The target was a YggU family protein, with this sequence: MYIHVKVVAGAPKESFSPRPSRAGQAKSSDHFEVSVKEKAERNEANNRVLALVASHFKVPVAKVRIVNGHRHPSKLLVVED

The starting antibody Fv, numbered sequentially along each chain, was: VH: EVQLVQSGAEVKKPGSSVKVSCKASGGTSNSLATSWVRQAPGQGLEWMGVIFPTLGLTNYAQKFQGRVTITADESTSTAYMELSSLRSEDTAVYYCARMDYNPARDESVTYWGQGTLVTVSS VL: NFMLTQPHSVSESPGKTVTISCTRSSGDIDFTFVQWYQQRPGSAPTTVIYDNDERPSGVPDRFSGSIDSSSNSASLTISGLKTEDEADYYCQSYESSKVAMVFGGGTKLTVL

Folding the sequences together gives this model.
Amino acid sequence: MYIHVKVVAGAPKESFSPRPSRAGQAKSSDHFEVSVKEKAERNEANNRVLALVASHFKVPVAKVRIVNGHRHPSKLLVVED
Amino acid sequence: EVQLVQSGAEVKKPGSSVKVSCKASGGTSNSLATSWVRQAPGQGLEWMGVIFPTLGLTNYAQKFQGRVTITADESTSTAYMELSSLRSEDTAVYYCARMDYNPARDESVTYWGQGTLVTVSS
Amino acid sequence: NFMLTQPHSVSESPGKTVTISCTRSSGDIDFTFVQWYQQRPGSAPTTVIYDNDERPSGVPDRFSGSIDSSSNSASLTISGLKTEDEADYYCQSYESSKVAMVFGGGTKLTVL
């Protein structure tokens, strides 16, 4: 499945939480807001996002890929389910 | 830059099957996914399905479920789409659309094959 | 699921600027990535914009993409229009449950 994440890099605390796909809608199983302590340097924040997503879906990190938005705060990931 | 070369045009009878190939050449071998997309005469683009070969993930549009099979051979950088039980409504140009990851730019871009015309006529 | 709605056609004179809209019916466009494809008559589509606003190598910088959160829409803007820009233009985004490409209906650009 594709999942959508919005990343806050350089945050004081890690978090991983579901969010709605649009304001005023119910939260979805495929949209998340993710905070990581790593700075917005691409490799560090992205690698931590992949690890948190893999942990949430209980899959190896090799089963999670960034598809679009490698350089953007909003990202599209694919997860083998 | 990657180039996608598809198999040649085909004329098929109703009830038969067609298998279209899409071979990548040039560029890197960093394919993430290949989608198959068709375009009926004078119509827009219609997604048929996708394969992520390294993930073992394949999905099909509901409209084609049970009639379409998408496969890939990573050793030859070739993807395949087979459509069975052909009807006149299946007359279209069939495109492969390959999402390629470029590690130098840290980005994924979709490239398109030249298209394969499949004509279904009695 | 969602739909992407484009105008059926747009037209403008050479040297001018045109904007083609792509409105998403449900789900926040800010969480999605919009690609734009150009299809000249008799030819395969080619990518002119990926990831909302990025250009592939070889695409002129007069092509630009943008997102507007308030209207839940994406836009393709072409400045300095040339007659060779006359084509059909499709926006595309992703549907997560099927890992599907979702296309807009397409916009025919005429350069008069």

All structures and binding changes described here were predicted by computation, and none was measured.

The first variant, heavy-chain F52→V + light-chain E95→M, was predicted to bind far worse than the starting design. F52 in CDR-H2 had rested against target Y2 and V78, whereas E95 in CDR-L3 had only grazed Y2. The variant could not be placed reliably on the target. Loss of the aromatic ring was a plausible cause, though the two mutations were not separated.

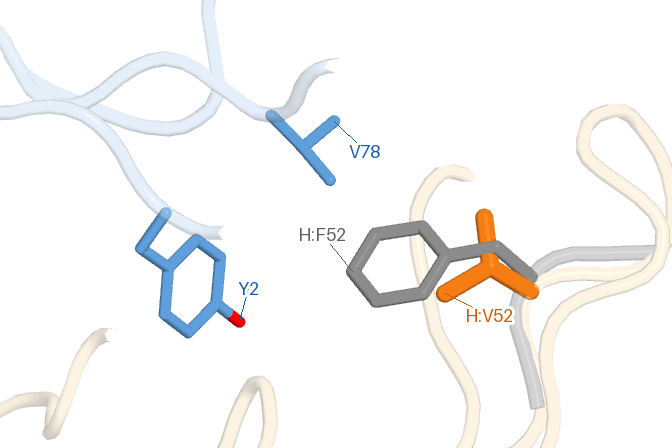
Heavy-chain F52→V is shown beside target Y2 and V78, with the old side chain gray, the new one orange and target residues blue. Here and below, any dashes link polar atoms that lie close in one sampled model; only those that persist from model to model count as bonds in the text.

Heavy-chain L55→I + light-chain S96→T ranked higher than the starting design. In CDR-H2, isoleucine kept leucine's contacts with target K63 and V78, gave up R65 and added a hydrogen bond from its backbone to K63. In CDR-L3, threonine lost serine's hydrogen bonds to target Y2 and D30. Elsewhere, light-chain Q35, Y50 and N72 gained hydrogen bonds to target N68, R71 and R22, respectively, which may have outweighed the losses. This variant became the parent, the design on which further mutations were made.

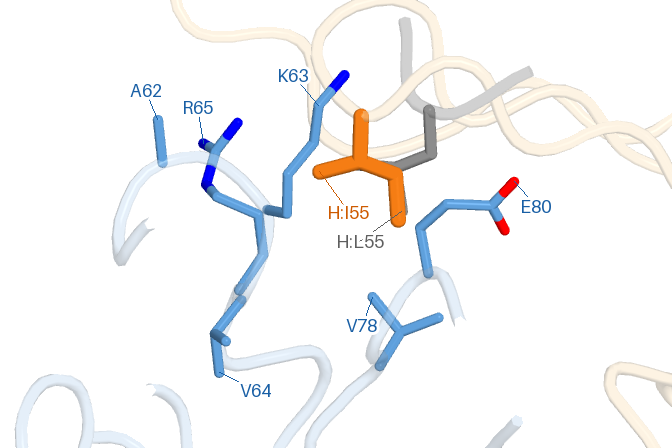
Heavy-chain L55→I is shown with target K63, R65, V78 and their neighbors.

Light-chain F31→M + F33→Y, both in CDR-L1, was computed to be unfavorable. F31 had lain against target H4, R19, S21 and H31, but methionine made only a backbone hydrogen bond to H4. Tyrosine at 33 bonded to the backbone of target S74 while losing contact with K75 and L76. The new polar contacts apparently did not repay the lost packing.

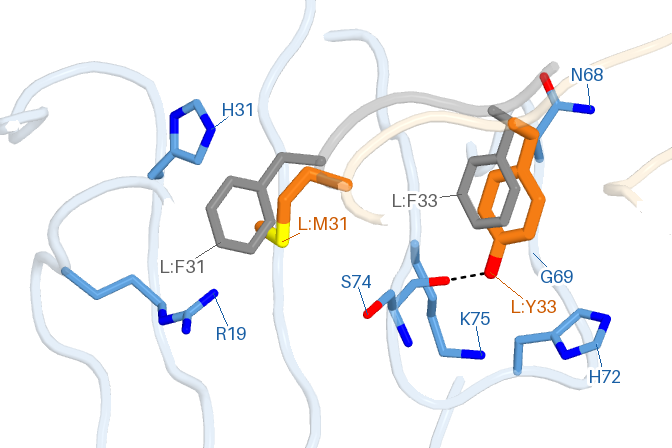
Light-chain F31→M + F33→Y is shown among target R19, H31, N68, H72, S74 and K75.

Heavy-chain L32→P + R105→T ranked far below the parent. L32 in CDR-H1 had leaned on target R65, and R105 in CDR-H3 had brushed target R71. No dependable structure emerged for comparison. Proline restricts the backbone and removes an amide hydrogen, so it may have distorted its loop.

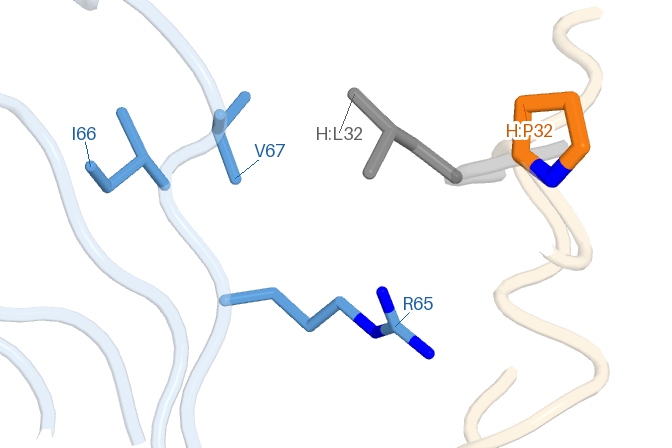
Heavy-chain L32→P is shown near target R65, I66 and V67.

Light-chain Y94→V + V99→I, both in CDR-L3, was predicted to bind better. Valine at 94 still touched target Y2 and L76 but gave up tyrosine's contacts with V67 and N68, including a hydrogen bond. Isoleucine at 99 met the same target residues as before, M1 and Y2, with a little more nonpolar surface. Farther away, heavy-chain D106 gained a salt bridge to target R42 and light-chain F31 reached target P20, although light-chain Y50 lost its bond to R71. Redistributing bulk may have let the Fv settle more comfortably. Both mutations passed into the new parent.

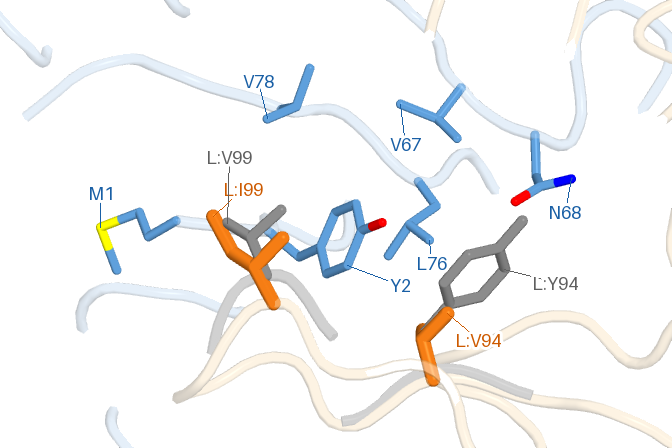
Light-chain Y94→V + V99→I is shown with target M1, Y2, V67, N68 and L76.

Light-chain D28→T + D30→N was predicted to be harmful. In CDR-L1, D28 had contacted target S21 and held R22 through a salt bridge and a hydrogen bond, while the backbone of D30 had bonded to target H4. Neither replacement kept a steady contact, and the heavy-chain salt bridge to target R42 also disappeared. Removing negative charge near an arginine probably contributed.

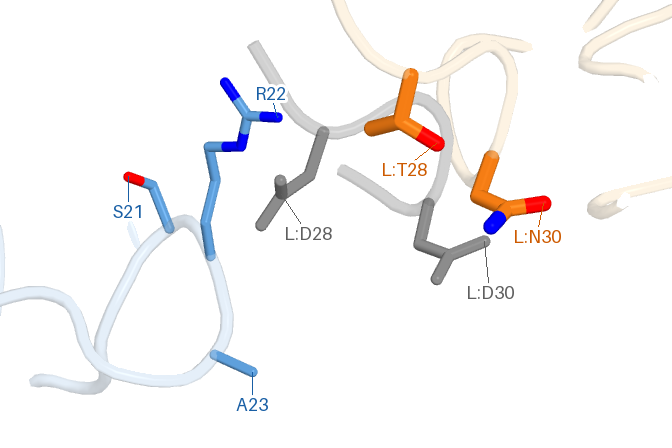
Light-chain D28→T + D30→N is shown beside target S21, R22 and A23.

Heavy-chain D106→E + light-chain F33→H ranked lower than the parent. Glutamate in CDR-H3 still touched target R71 but lost the salt bridge to R42, suggesting that side-chain length mattered as well as charge. Histidine bonded to the backbone of target S74 yet no longer covered G69 and H72 as phenylalanine had. Either change could have accounted for the decline.

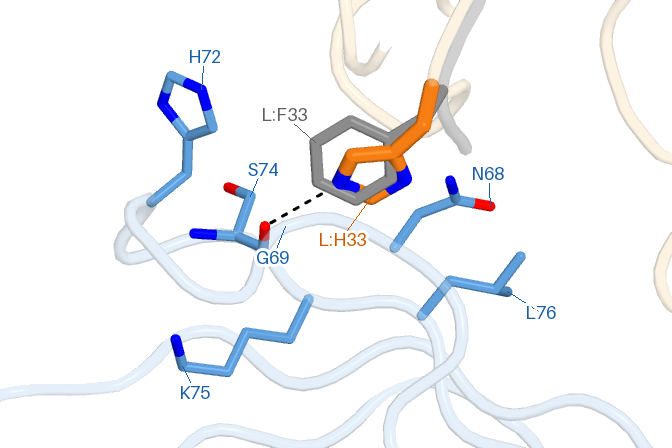
Light-chain F33→H is shown against target N68, G69, H72, S74, K75 and L76.

On its own, heavy-chain M99→Y was computed to be strongly unfavorable. This CDR-H3 methionine had packed against V67 on a target strand, and the tyrosine variant yielded no trustworthy binding arrangement. A slim, flexible side chain may have fitted where a rigid ring with a polar tip could not.

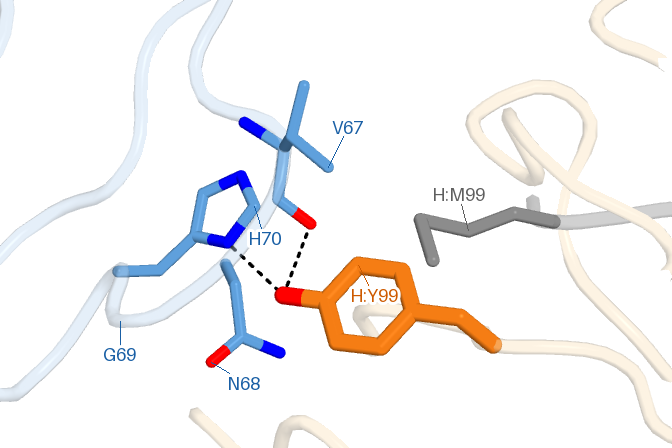
Heavy-chain M99→Y is shown near target V67, N68, G69 and H70.

Heavy-chain S108→H, also in CDR-H3, was predicted to bind worse. Histidine preserved serine's hydrogen bond to the backbone of target V67 and added contact with H70, so the local contacts did not explain the result. Across the interface, however, light-chain D28 and F31 slipped away from target S21 and P20.

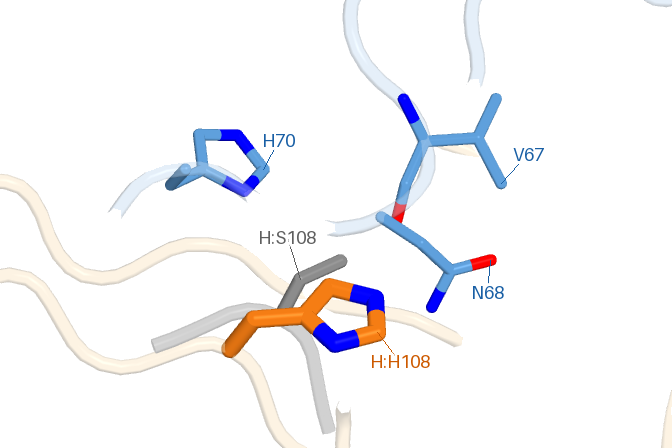
Heavy-chain S108→H is shown with target V67, N68 and H70.

Light-chain T96→W ranked lower. Threonine had only skimmed the surface, whereas tryptophan pressed against target I3, H4, D30, H31 and L76 and hydrogen-bonded to that aspartate. Meanwhile, heavy-chain D106 lost its salt bridge to target R42, and heavy-chain S108 lost its bond to target V67. The large ring seemed to gain its contacts at the expense of others.

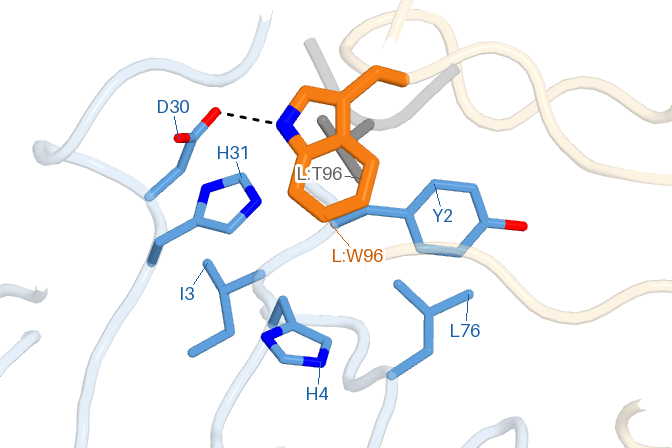
Light-chain T96→W is shown among target Y2, I3, H4, D30, H31 and L76.

Light-chain D30→E was predicted to be harmless, ranking about level with the parent. Glutamate retained the backbone hydrogen bond to target H4 and reached R19 to form a salt bridge. Losses elsewhere, including the bond from heavy-chain S108 to target V67, may have canceled that gain. The parent kept its aspartate.

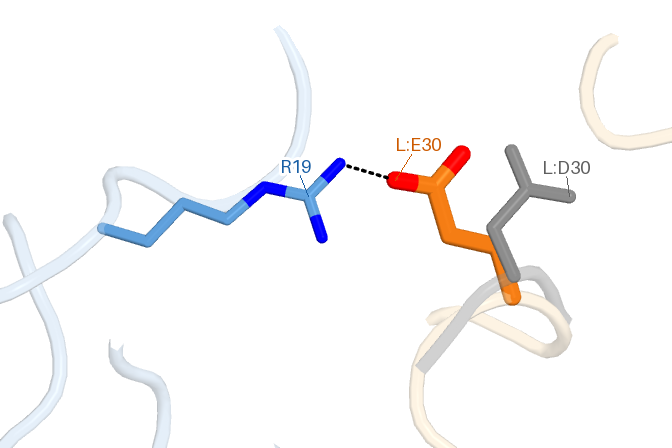
Light-chain D30→E is shown next to target R19.

With heavy-chain Y101→Q + light-chain T96→A, predicted binding was far worse. Y101 in CDR-H3 had rested on target H70, while T96 had made only glancing contacts. The variant's position on the target was too uncertain to interpret. Loss of the tyrosine ring seemed the likelier cause, but an effect of alanine could not be excluded.

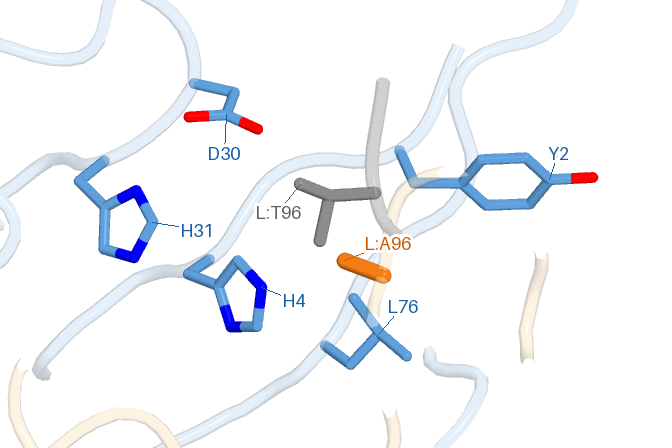
Light-chain T96→A is shown with target Y2, H4, D30, H31 and L76.

Light-chain F33→S + S97→E was predicted to be very harmful. Serine at 33 hydrogen-bonded to target N68 and G69 but lacked phenylalanine's broad packing, which had extended over H72, S74, K75 and L76. Position 97 in CDR-L3 went from no stable contact to a faint one with target Y2. The Fv also shifted on the target and lost the R42 salt bridge, consistent with the ring having helped to seat it.

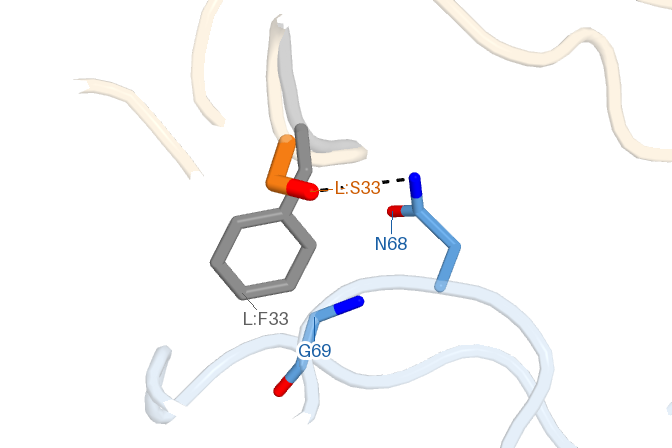
Light-chain F33→S is shown near target N68 and G69, with the old binder laid onto the new pose.

Heavy-chain D106→Y + light-chain F31→N was computed to be unfavorable. Tyrosine stayed against target R42 and R71 and added a hydrogen bond to N43, but being neutral it could not keep the salt bridge. Asparagine made only marginal contacts where phenylalanine had covered target H4, R19, P20, S21 and H31. The lost charge pair and lost aromatic surface may both have mattered.

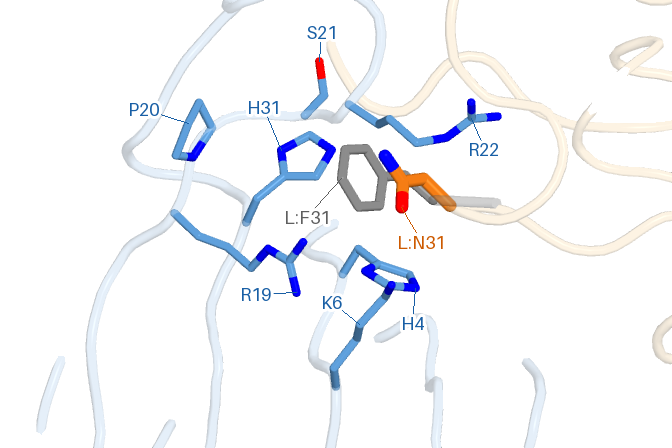
Light-chain F31→N is shown among target H4, R19, P20, S21, R22 and H31.

Light-chain G27→W + V94→Y ranked below the parent. Tryptophan in CDR-L1 lay against target R22, which glycine had hardly reached, and the restored tyrosine regained its hydrogen bond to target N68. However, the salt bridges from light-chain D28 to target R22 and from heavy-chain D106 to target R42 were lost. The R42 bridge had appeared when Y94 was removed, hinting that a smaller residue suited position 94, though it was never changed alone.

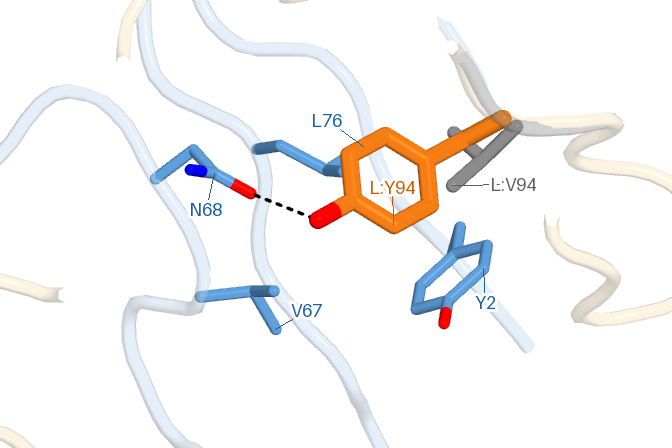
Light-chain V94→Y is shown with target Y2, V67, N68 and L76.

Light-chain M101→D was predicted to be helpful. This CDR-L3 methionine had made no lasting target contact, and aspartate only just reached target Y2, so the benefit was probably indirect. Heavy-chain L57 gained contact with target E80 and light-chain Y50 recovered its hydrogen bond to target R71, while CDR-L1 lost packing against target P20 and S21. The variant became the parent.

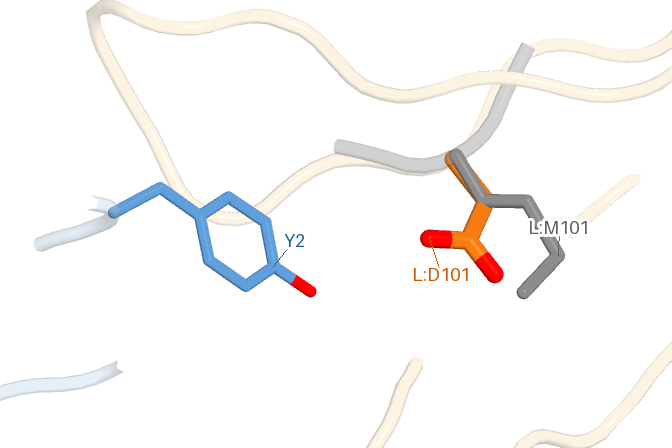
Light-chain M101→D is shown beside target Y2.

Light-chain D101→E was computed to be about neutral. Like aspartate, glutamate scarcely touched target Y2. Light-chain contacts with target R22 and H72 were gained, while heavy-chain D106 lost a backbone hydrogen bond to target R71. Either acidic residue appeared acceptable here, and aspartate was retained.

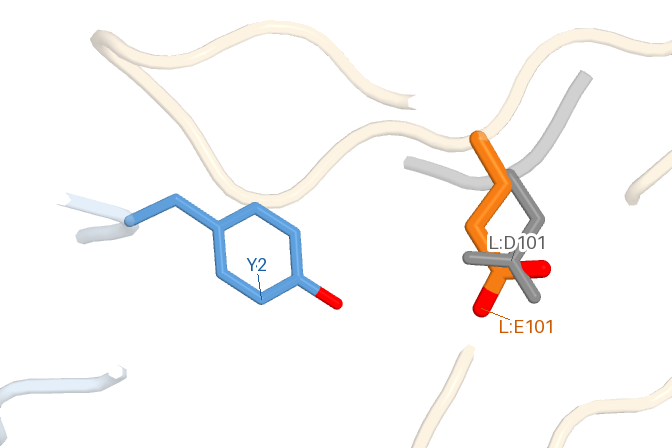
Light-chain D101→E is shown beside target Y2.

Light-chain F33→S + D51→S ranked far lower than the parent. Serine at 33 hydrogen-bonded to target N68 and touched L76, but left the rest of phenylalanine's patch uncovered. In CDR-L2, serine at 51 kept the bond to the backbone of target G69 and lost aspartate's contacts with N68. As in the earlier F33→S variant, a small polar residue seemed a poor substitute for the ring, although the accompanying mutation may have added to the penalty.

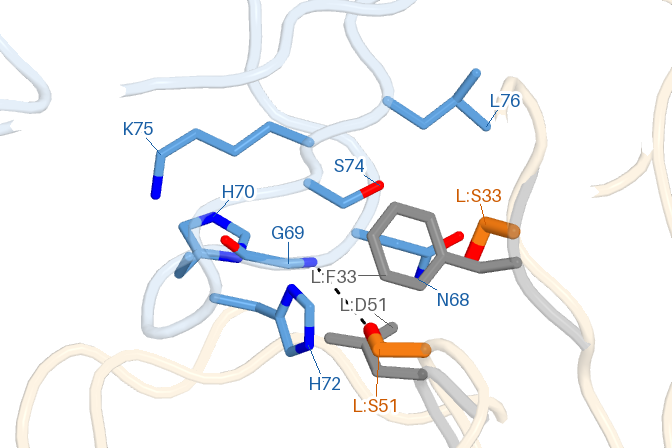
Light-chain F33→S + D51→S is shown with target N68, G69, H72, S74, K75 and L76.

The best design overall carried heavy-chain L55→I and light-chain Y94→V + S96→T + V99→I + M101→D. It was predicted to bind far better than the starting design, and its interface was modelled with moderate confidence. Its sequence was: VH: EVQLVQSGAEVKKPGSSVKVSCKASGGTSNSLATSWVRQAPGQGLEWMGVIFPTIGLTNYAQKFQGRVTITADESTSTAYMELSSLRSEDTAVYYCARMDYNPARDESVTYWGQGTLVTVSS VL: NFMLTQPHSVSESPGKTVTISCTRSSGDIDFTFVQWYQQRPGSAPTTVIYDNDERPSGVPDRFSGSIDSSSNSASLTISGLKTEDEADYYCQSVETSKIADVFGGGTKLTVL

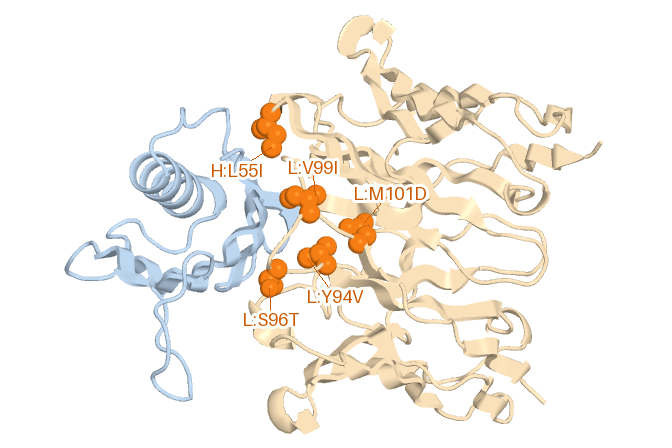
The whole final complex is shown with the target pale blue, the binder pale orange and the side chains that differ from the start as orange spheres.

Taken together, the predictions favored aromatic and aliphatic side chains over the target's strands and adjoining loops. On the heavy chain, these were F52 against target Y2 and V78, I55 against K63 and V78, a flexible M99 against V67, and Y101 against H70. On the light chain, they were F33 across the target patch from N68 to L76, F31 against H4, R19 and H31, and the branched V94 and I99 near Y2. Most of these preferences came from paired mutations, so the individual contributions remained uncertain.

Around that packing, the favored design had well-placed polar groups: heavy-chain D106 paired with target R42, light-chain Q35 and D51 bonded to target N68, and light-chain Y50 and E54 engaged target R71. The predictions also favored an acidic residue at light-chain 101, despite its minimal contact, and keeping the negative charges in CDR-L1. They disfavored trading the contacting aromatic rings for smaller or more polar groups, putting bulky rings at heavy-chain 99 or 108 or light-chain 96, and possibly proline at heavy-chain 32. Extra contacts at a mutated position often brought no predicted benefit when established contacts elsewhere were lost.